Q: The target is a putative metal-dependent hydrolase from an Anaerolineae bacterium.

Target sequence: MPTTHTPEQRQTIIARLRRFPDEWEKLVTGLSEHELYTAFIPNEWSVAQNVHHVPDSHMNAYIRTRLILTEDRPTVKPYDQGAWAKLADYKLPIEPSLSILRNLHVRWCALLDSLSAADFARVGLHPEIGEITIDDILKIYNEHCDAHIEQVTRTLAAGRK

Starting minibinder sequence: QPFTAEERREFWRIMDRYPRFSPGSGRAAPPDGSPATLRREREEFMRALDEFQERRAARRRAQ

A model of the two together, with the target as the first chain:
Amino acid sequence: MPTTHTPEQRQTIIARLRRFPDEWEKLVTGLSEHELYTAFIPNEWSVAQNVHHVPDSHMNAYIRTRLILTEDRPTVKPYDQGAWAKLADYKLPIEPSLSILRNLHVRWCALLDSLSAADFARVGLHPEIGEITIDDILKIYNEHCDAHIEQVTRTLAAGRK
Amino acid sequence: QPFTAEERREFWRIMDRYPRFSPGSGRAAPPDGSPATLRREREEFMRALDEFQERRAARRRAQ
């Protein structure tokens, strides 16, 4: 699903990615243990699982960005996010994951800011999606920010019933 | 830009229709069905998201 952004669209998305860790932290700071760790909706993640997941997801995007920039049509590995969410470190307090996300986005956005139009068109190969460009990564992960904000909003609303 | 209440409902209707691709599911199961069926289902899901984003953009242009 090829995407080509204008320079202005890229700037808008990168600015959103730069602001996202602050927005994310504001959404989850001050929640009780019950609010953080209870899965209020059957078969959906708790707030804490979302908070641990987002840097896992964006770390993969960060690495894929670097591979696409430095290799010719690299294959990028998908991962099983549900399986990762069952690992022991998803029971940790959320602060380490907030810190990872903040610093990850500092480096990722600095890299994205440096790229030429030709760089954004470079291609990686995703086994399930096919060809993926850095422009596609921008679109997907801008939407990913919204999706996880909505997931947290939804689960907190369920907990207040 | 935050989702409006209508956009939130639309978003979750899409996620409920395609639970295999929903963000933040409590369990990631392997895709069911043949490789071709799974590829087609992923394409349908991505198209539904694109149409959702286009509807959002159209509403914002209308202000």

All structures and outcomes here are computed predictions, with nothing measured. Following Met46→Phe in the binder, how does the candidate compare with the starting design?

A: It is predicted to bind far worse. Met46, in the binder's second helix, has no steady contact with the target, yet with phenylalanine there is no reliable bound pose. A rigid ring may fit poorly where flexible methionine is tolerated, though the contacts don't establish that. Met46 stays.

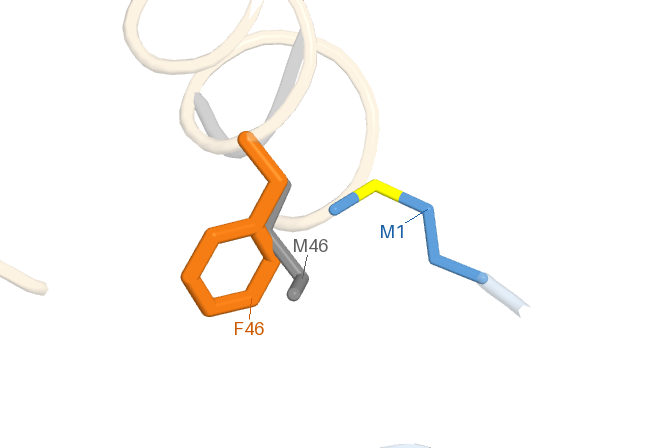
Met46→Phe laid onto the earlier design's pose near target Met1, with the old side chain gray, the new one orange and the target blue. Throughout, dashed lines are the polar contacts of just the one model drawn; a bond that most other predictions lack is treated as absent in the text.

Q: If Arg42→Phe goes into the binder, is the complex more or less stable?

A: About equally stable, by prediction. Arg42, in the second helix, rests against target Glu128 and forms a salt bridge with it. Phenylalanine lies against target Ile129 and Ile140 instead. Binder Leu38, Arg39 and Met46 gain contacts with target Glu128, Ile129 and Lys139 respectively, while binder Arg56 loses its salt bridge to target Asp146. The new packing seems to offset the lost charge pairs, and the mutation is not kept.

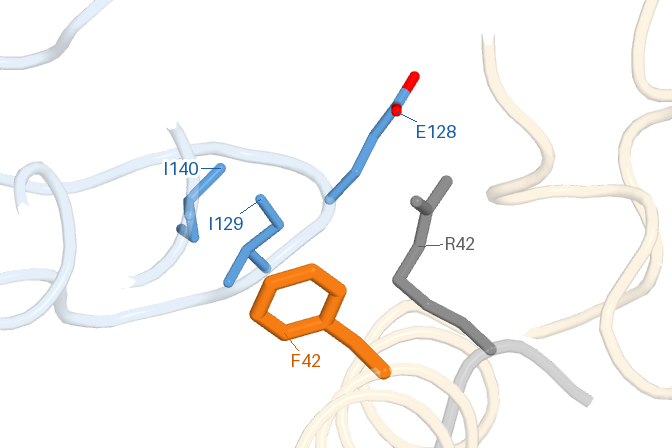
Arg42→Phe with target Glu128, Ile129 and Ile140.

Q: Is Gln53→His a favourable change for binding?

A: It is predicted to be neutral. Both side chains lean on target Glu143 from the second helix, so one polar residue appears to stand in for the other. The starting design remains the best so far.

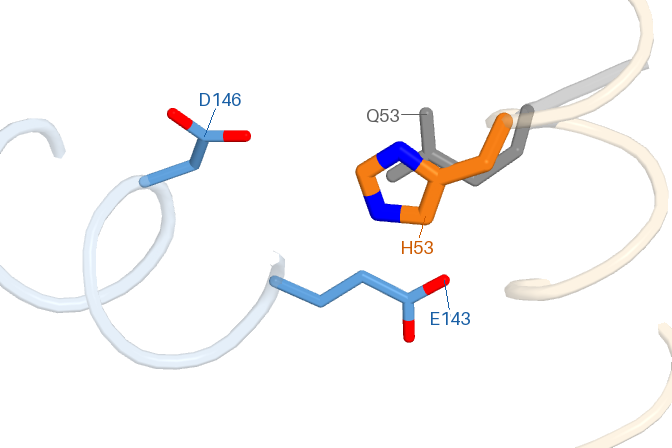
Gln53→His with target Glu143 and Asp146.

Q: Is the Asp50→Gly candidate a better binder than the best design so far?

A: No, it is predicted to be a far poorer one. Asp50 forms a salt bridge with target Lys139, although it also sits near the like charge of target Glu143. With glycine, the binder cannot be placed with confidence. Losing the bridge and loosening the second helix probably outweigh any relief from repulsion, so Asp50 stays.

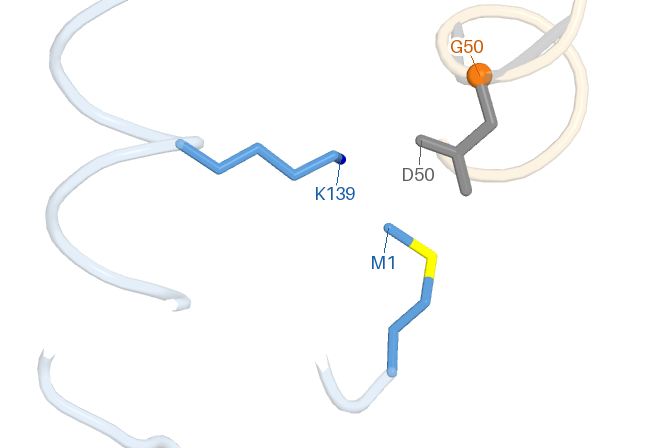
Asp50→Gly laid onto the earlier design's pose, with target Met1 and Lys139.

Q: How does Arg42→Gln affect the bound state?

A: The modelled bound state is greatly destabilised, and no dependable pose emerges. Glutamine lacks the charge that pairs arginine with target Glu128, and also the broad nonpolar face that phenylalanine offers the target's isoleucines. This position plausibly needs one or the other. The mutation is dropped.

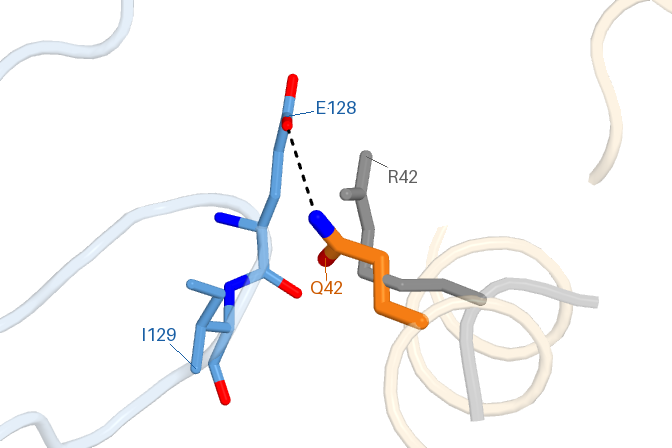
Arg42→Gln with target Glu128 and Ile129.

Q: Following Gly26→Glu, Arg42→Phe and Gln53→His together, how does binding compare?

A: This candidate is predicted to bind better, and becomes the best design so far. Phe42 again trades target Glu128 for Ile129 and Ile140, with the same gains at binder Leu38, Arg39 and Met46 and the same loss at Arg56. His53 now hydrogen-bonds to target Glu143. In the binder's loop, Glu26 only grazes target Asn43 and Lys86, where glycine grazed Trp45. The mutations at 42 and 53 are each neutral alone, but Glu26 may depend on them, so the credit belongs to the combination.

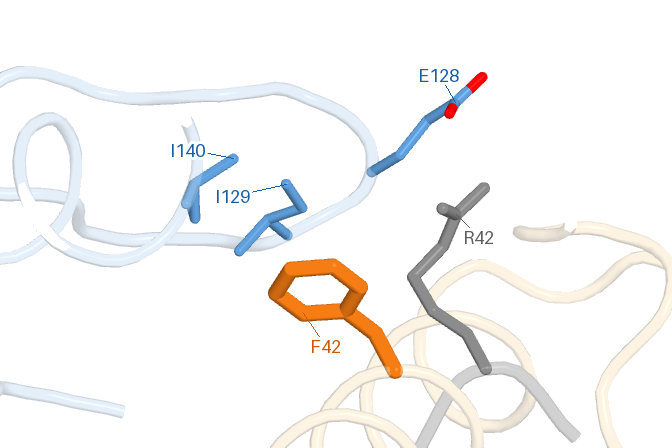
Arg42→Phe in the combined candidate, with target Glu128, Ile129 and Ile140.

Q: If Arg9→Glu is added to that design, is the complex more or less stable?

A: Its computed stability is about the same. Neither residue at this first-helix position keeps in touch with the target, which may be why reversing the charge matters so little. Arg9 stays.

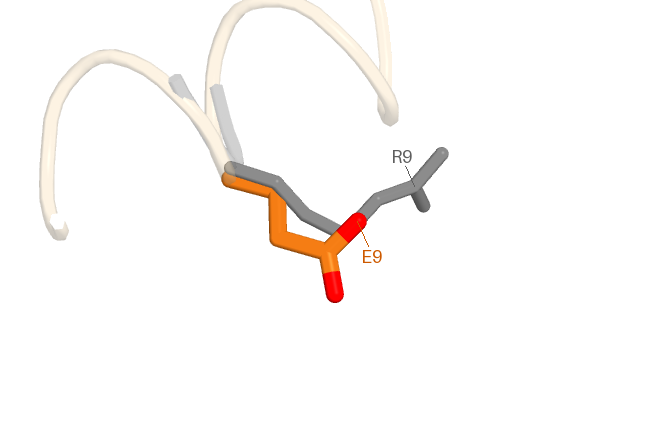
Arg9→Glu, with no target residue close enough to draw.

Q: Is Phe45→Met favourable for binding?

A: Yes, the prediction is favourable, and this is now the best design so far. Position 45, in the second helix, makes no lasting target contact before or after. The gains appear in the first helix, where binder Arg8 settles against target Glu150 and binder Asp16 forms a salt bridge with target Arg154. The effect looks indirect: a slimmer, more flexible side chain may let the helices sit differently against the target.

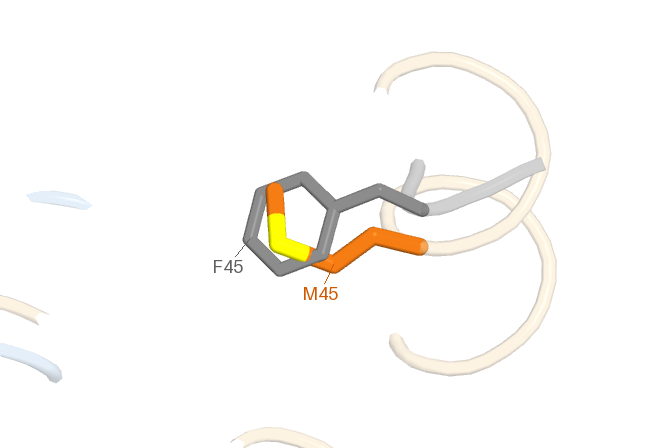
Phe45→Met, with no target residue near enough to show.

Q: Is a candidate with Pro23→Tyr, Arg27→Asn and Glu43→Leu a better binder?

A: No, it is expected to be poorer. In the loop, Pro23 nestles against target Ala147, His148 and Gln151; tyrosine keeps the first two and exchanges Gln151 for His144. Binder Asn27 touches and hydrogen-bonds to target Asn43, where arginine had no steady partner, and binder Ser25 bonds to that residue's backbone. Binder position 43, in the second helix, touches target Met1 either way. These added contacts don't explain the decline, and no single mutation can be blamed. None is kept.

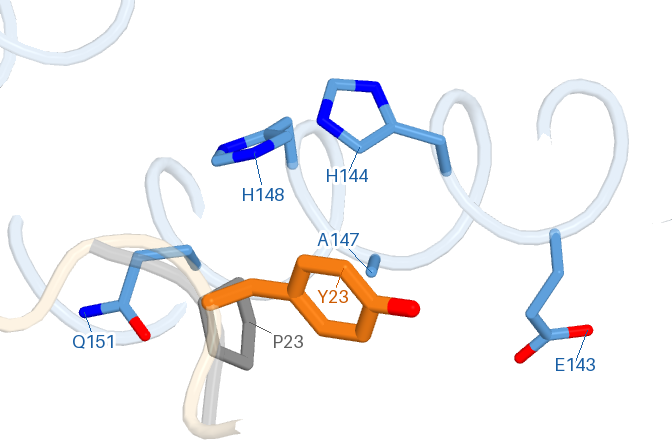
Pro23→Tyr with target Glu143, His144, Ala147, His148 and Gln151.

Q: What do Trp12→Leu, Gly24→Leu and Leu49→Arg do to the bound state?

A: They are predicted to destabilise it severely, leaving no trustworthy pose. Beforehand, Trp12 in the first helix covers target Glu150, Gln151 and Arg154, Gly24 in the loop makes a backbone-to-backbone hydrogen bond with target Trp45, and Leu49 in the second helix rests on target Glu143. Three parts of the interface change at once, so the cause is unresolved. All three mutations are discarded.

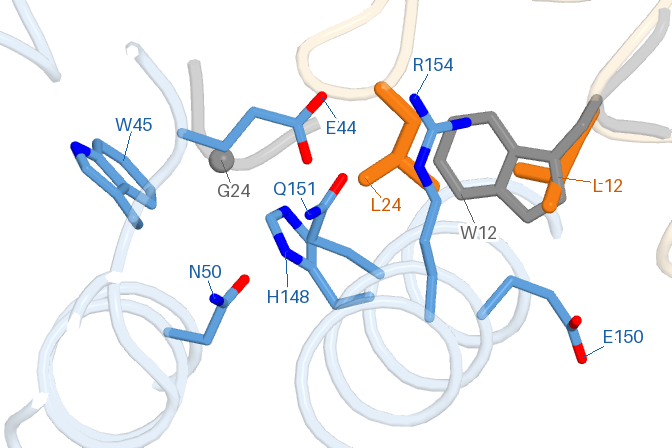
Gly24→Leu and Trp12→Leu laid onto the earlier design's pose, with target residues including Trp45, Glu150, Gln151 and Arg154.

Q: Following Glu26→Gly, Ala28→Glu and Met45→Phe, how does the binder compare with the best design so far?

A: It is predicted to bind worse. Binder Gly26 and Arg27 gain backbone hydrogen bonds with target Asn43, while loop position 28 and helix position 45 still have no steady partner. However, binder Asp16 loses its bridge to target Arg154, and binder Arg8 and Pro23 lose target Thr153 and Gln151 respectively. That bridge arrives with Met45, so its loss fits the reversal there, though the other mutations may contribute. The candidate is set aside.

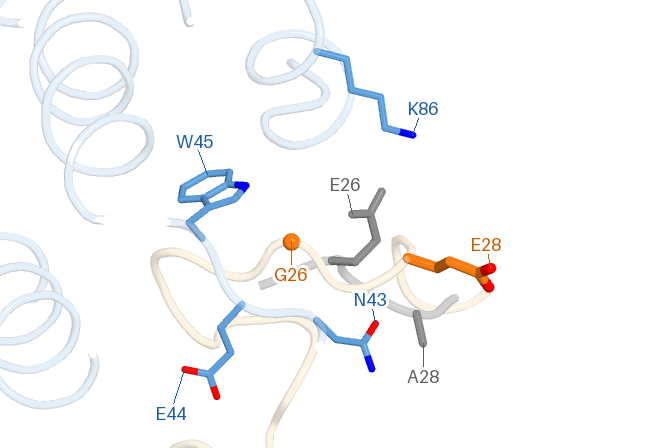
Glu26→Gly and Ala28→Glu with target Asn43, Glu44, Trp45 and Lys86.

Q: With Glu26→Asp, is the complex more or less stable?

A: It is modelled as about equally stable. Glutamate just brushes target Asn43, and the shorter aspartate brushes target Trp45, Gly82 and Lys86. With the charge preserved and the contacts so light, length seems unimportant. Glu26 stays.

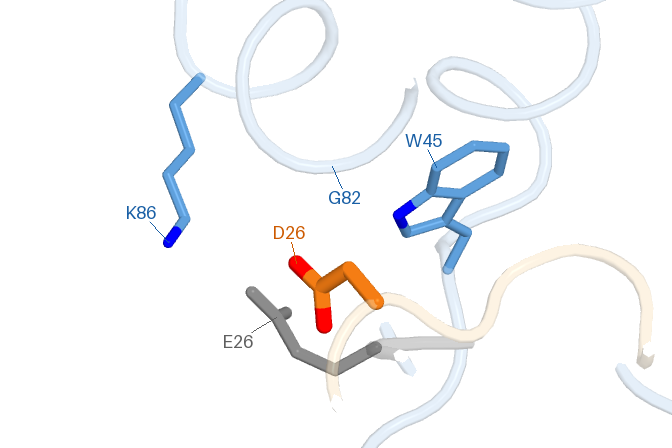
Glu26→Asp with target Trp45, Gly82 and Lys86.

Q: Is Glu7→Asp a favourable change?

A: It is predicted to be neither favourable nor harmful. Neither acid engages the target steadily from this first-helix position. Neighbouring Arg8 loses its packing against target Glu150, at no evident cost. Glu7 is retained.

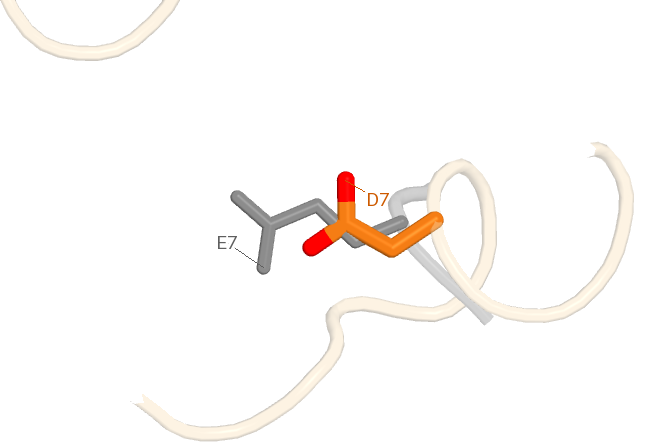
Glu7→Asp, with no target residue within drawing range.

Q: Does a candidate with Arg8→Lys, Pro23→Val and Arg39→Tyr make a better binder?

A: No, its predicted binding is far poorer, and its placement on the target is uncertain. Binder Arg8 normally forms a salt bridge with target Glu150 and touches Thr153, Pro23 fits against the target's helix around Ala147, and Arg39 in the second helix lies along target Ile129. Lysine keeps the charge but lacks arginine's broad hydrogen-bonding tip, valine gives up proline's backbone constraint, and tyrosine replaces a flexible chain with a ring. Any of these could matter, and none is carried forward.

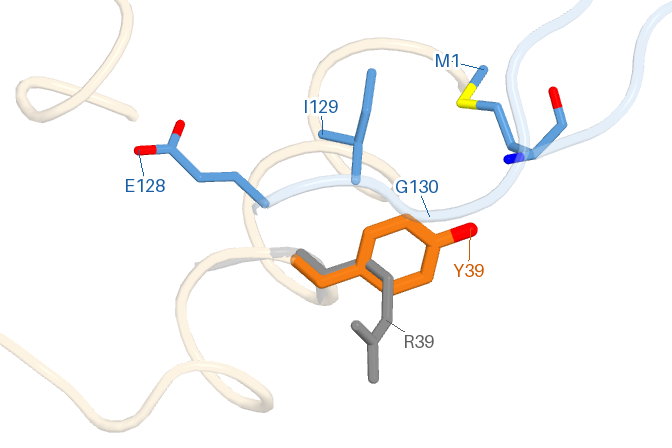
Arg39→Tyr laid onto the earlier design's pose, with target Met1, Glu128, Ile129 and Gly130.

Q: How does Trp12→Leu alone affect the bound state?

A: Its predicted stability is essentially unaltered. Leucine still reaches target Glu150 and Arg154, although both it and binder Pro23 are out of contact with target Gln151. Binder Phe11 gains target Asp146, binder Ser22 makes a backbone hydrogen bond to target Gln81, and binder Asp16 comes near the like charge of target Glu44. A smaller hydrophobic residue seems sufficient, which suggests that the earlier collapse involving this mutation depends on Gly24→Leu, Leu49→Arg or the combination. Trp12 stays.

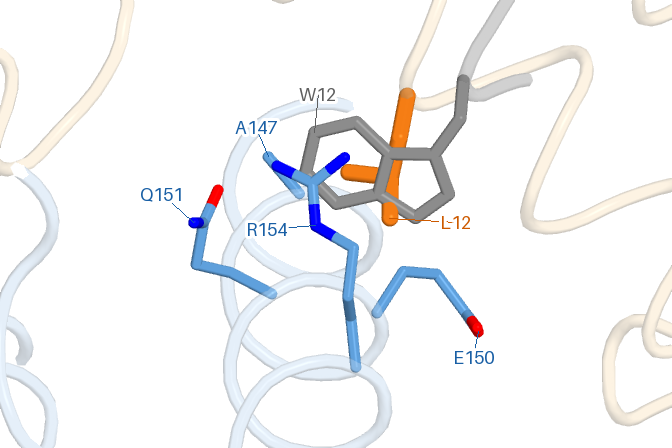
Trp12→Leu with target Ala147, Glu150, Gln151 and Arg154.

Q: Following Gly24→Pro, Glu26→His and Phe42→Tyr, how does binding compare?

A: It is computed to be worse. Pro24 touches target Glu44 but lacks glycine's backbone hydrogen bond to target Trp45, and binder Asp16 loses its bridge to target Arg154. His26 still only skims target Asn43, and Tyr42 keeps both target isoleucines. Proline restricts the backbone and has no amide hydrogen to donate, making it a plausible cause, but it is not tested alone. The best design so far stands.

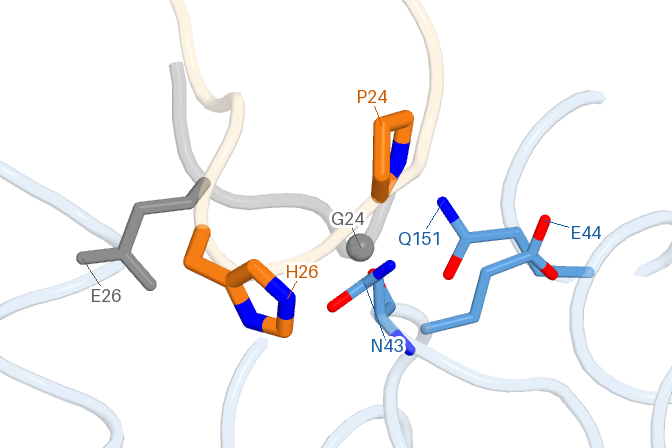
Gly24→Pro and Glu26→His, with the old binder laid onto the new pose, beside target Asn43, Glu44 and Gln151.

Q: If Phe3→Trp goes in, is the complex more or less stable?

A: Less stable, according to the prediction. Either ring, in the loop before the first helix, lies against target Asp146 and Glu150. With tryptophan, though, binder Arg8, Asp16 and Pro23 lose their respective contacts with target Thr153, Arg154 and Gln151. The larger ring may nudge this side of the binder out of position, so Phe3 stays.

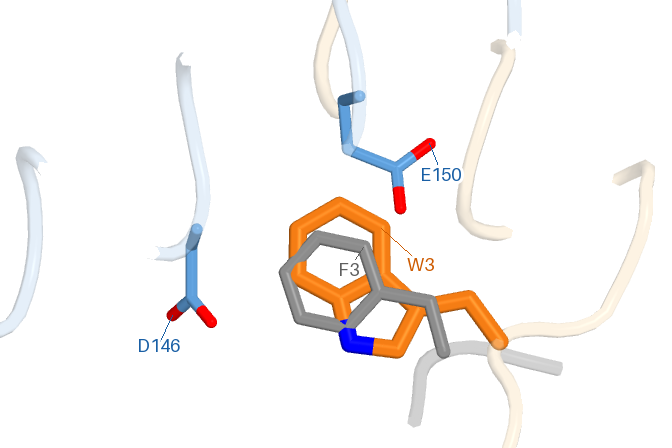
Phe3→Trp with target Asp146 and Glu150.

Q: Which design is the best overall?

A: The one carrying Gly26→Glu, Arg42→Phe, Phe45→Met and Gln53→His. It is predicted to bind far better than the starting design, with moderate confidence in its modelled interface.

Final sequence: QPFTAEERREFWRIMDRYPRFSPGSERAAPPDGSPATLRREFEEMMRALDEFHERRAARRRAQ

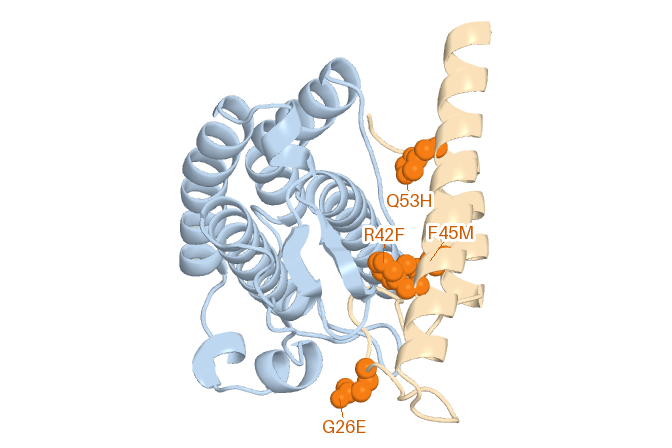
The whole final complex, with the target pale blue, the binder pale orange and the side chains that differ from the start as orange spheres.

Q: What does this target want from a binder?

A: The predictions favour nonpolar packing flanked by matching charges. Along the target's helix from Asp146 to Arg154, binder Phe3, Phe11, Trp12 and Pro23 supply the packing, while Arg8 and Asp16 pair with target Glu150 and Arg154. Leucine serves about as well at position 12. In the binder's loop, Gly24 bonds to the backbone of target Trp45, and position 26 accepts either acidic residue.

On the binder's second helix, they favour an aromatic residue at 42 against target Ile129 and Ile140, supported by Leu38, Arg39 and a flexible Met46. Binder Asp50 supplies the negative charge for target Lys139, while Leu49 and the hydrogen-bonding His53 meet target Glu143. Methionine is preferred to phenylalanine at 45, even without a steady contact.

The predictions argue against tryptophan at binder position 3, glutamine at 42, phenylalanine at 46 and glycine at 50. Replacing Pro23 or Gly24 also looks risky, though that evidence comes only from combined mutations. Extra hydrogen bonds to target Asn43 are no guarantee of progress, since both candidates that gain them are predicted to bind worse.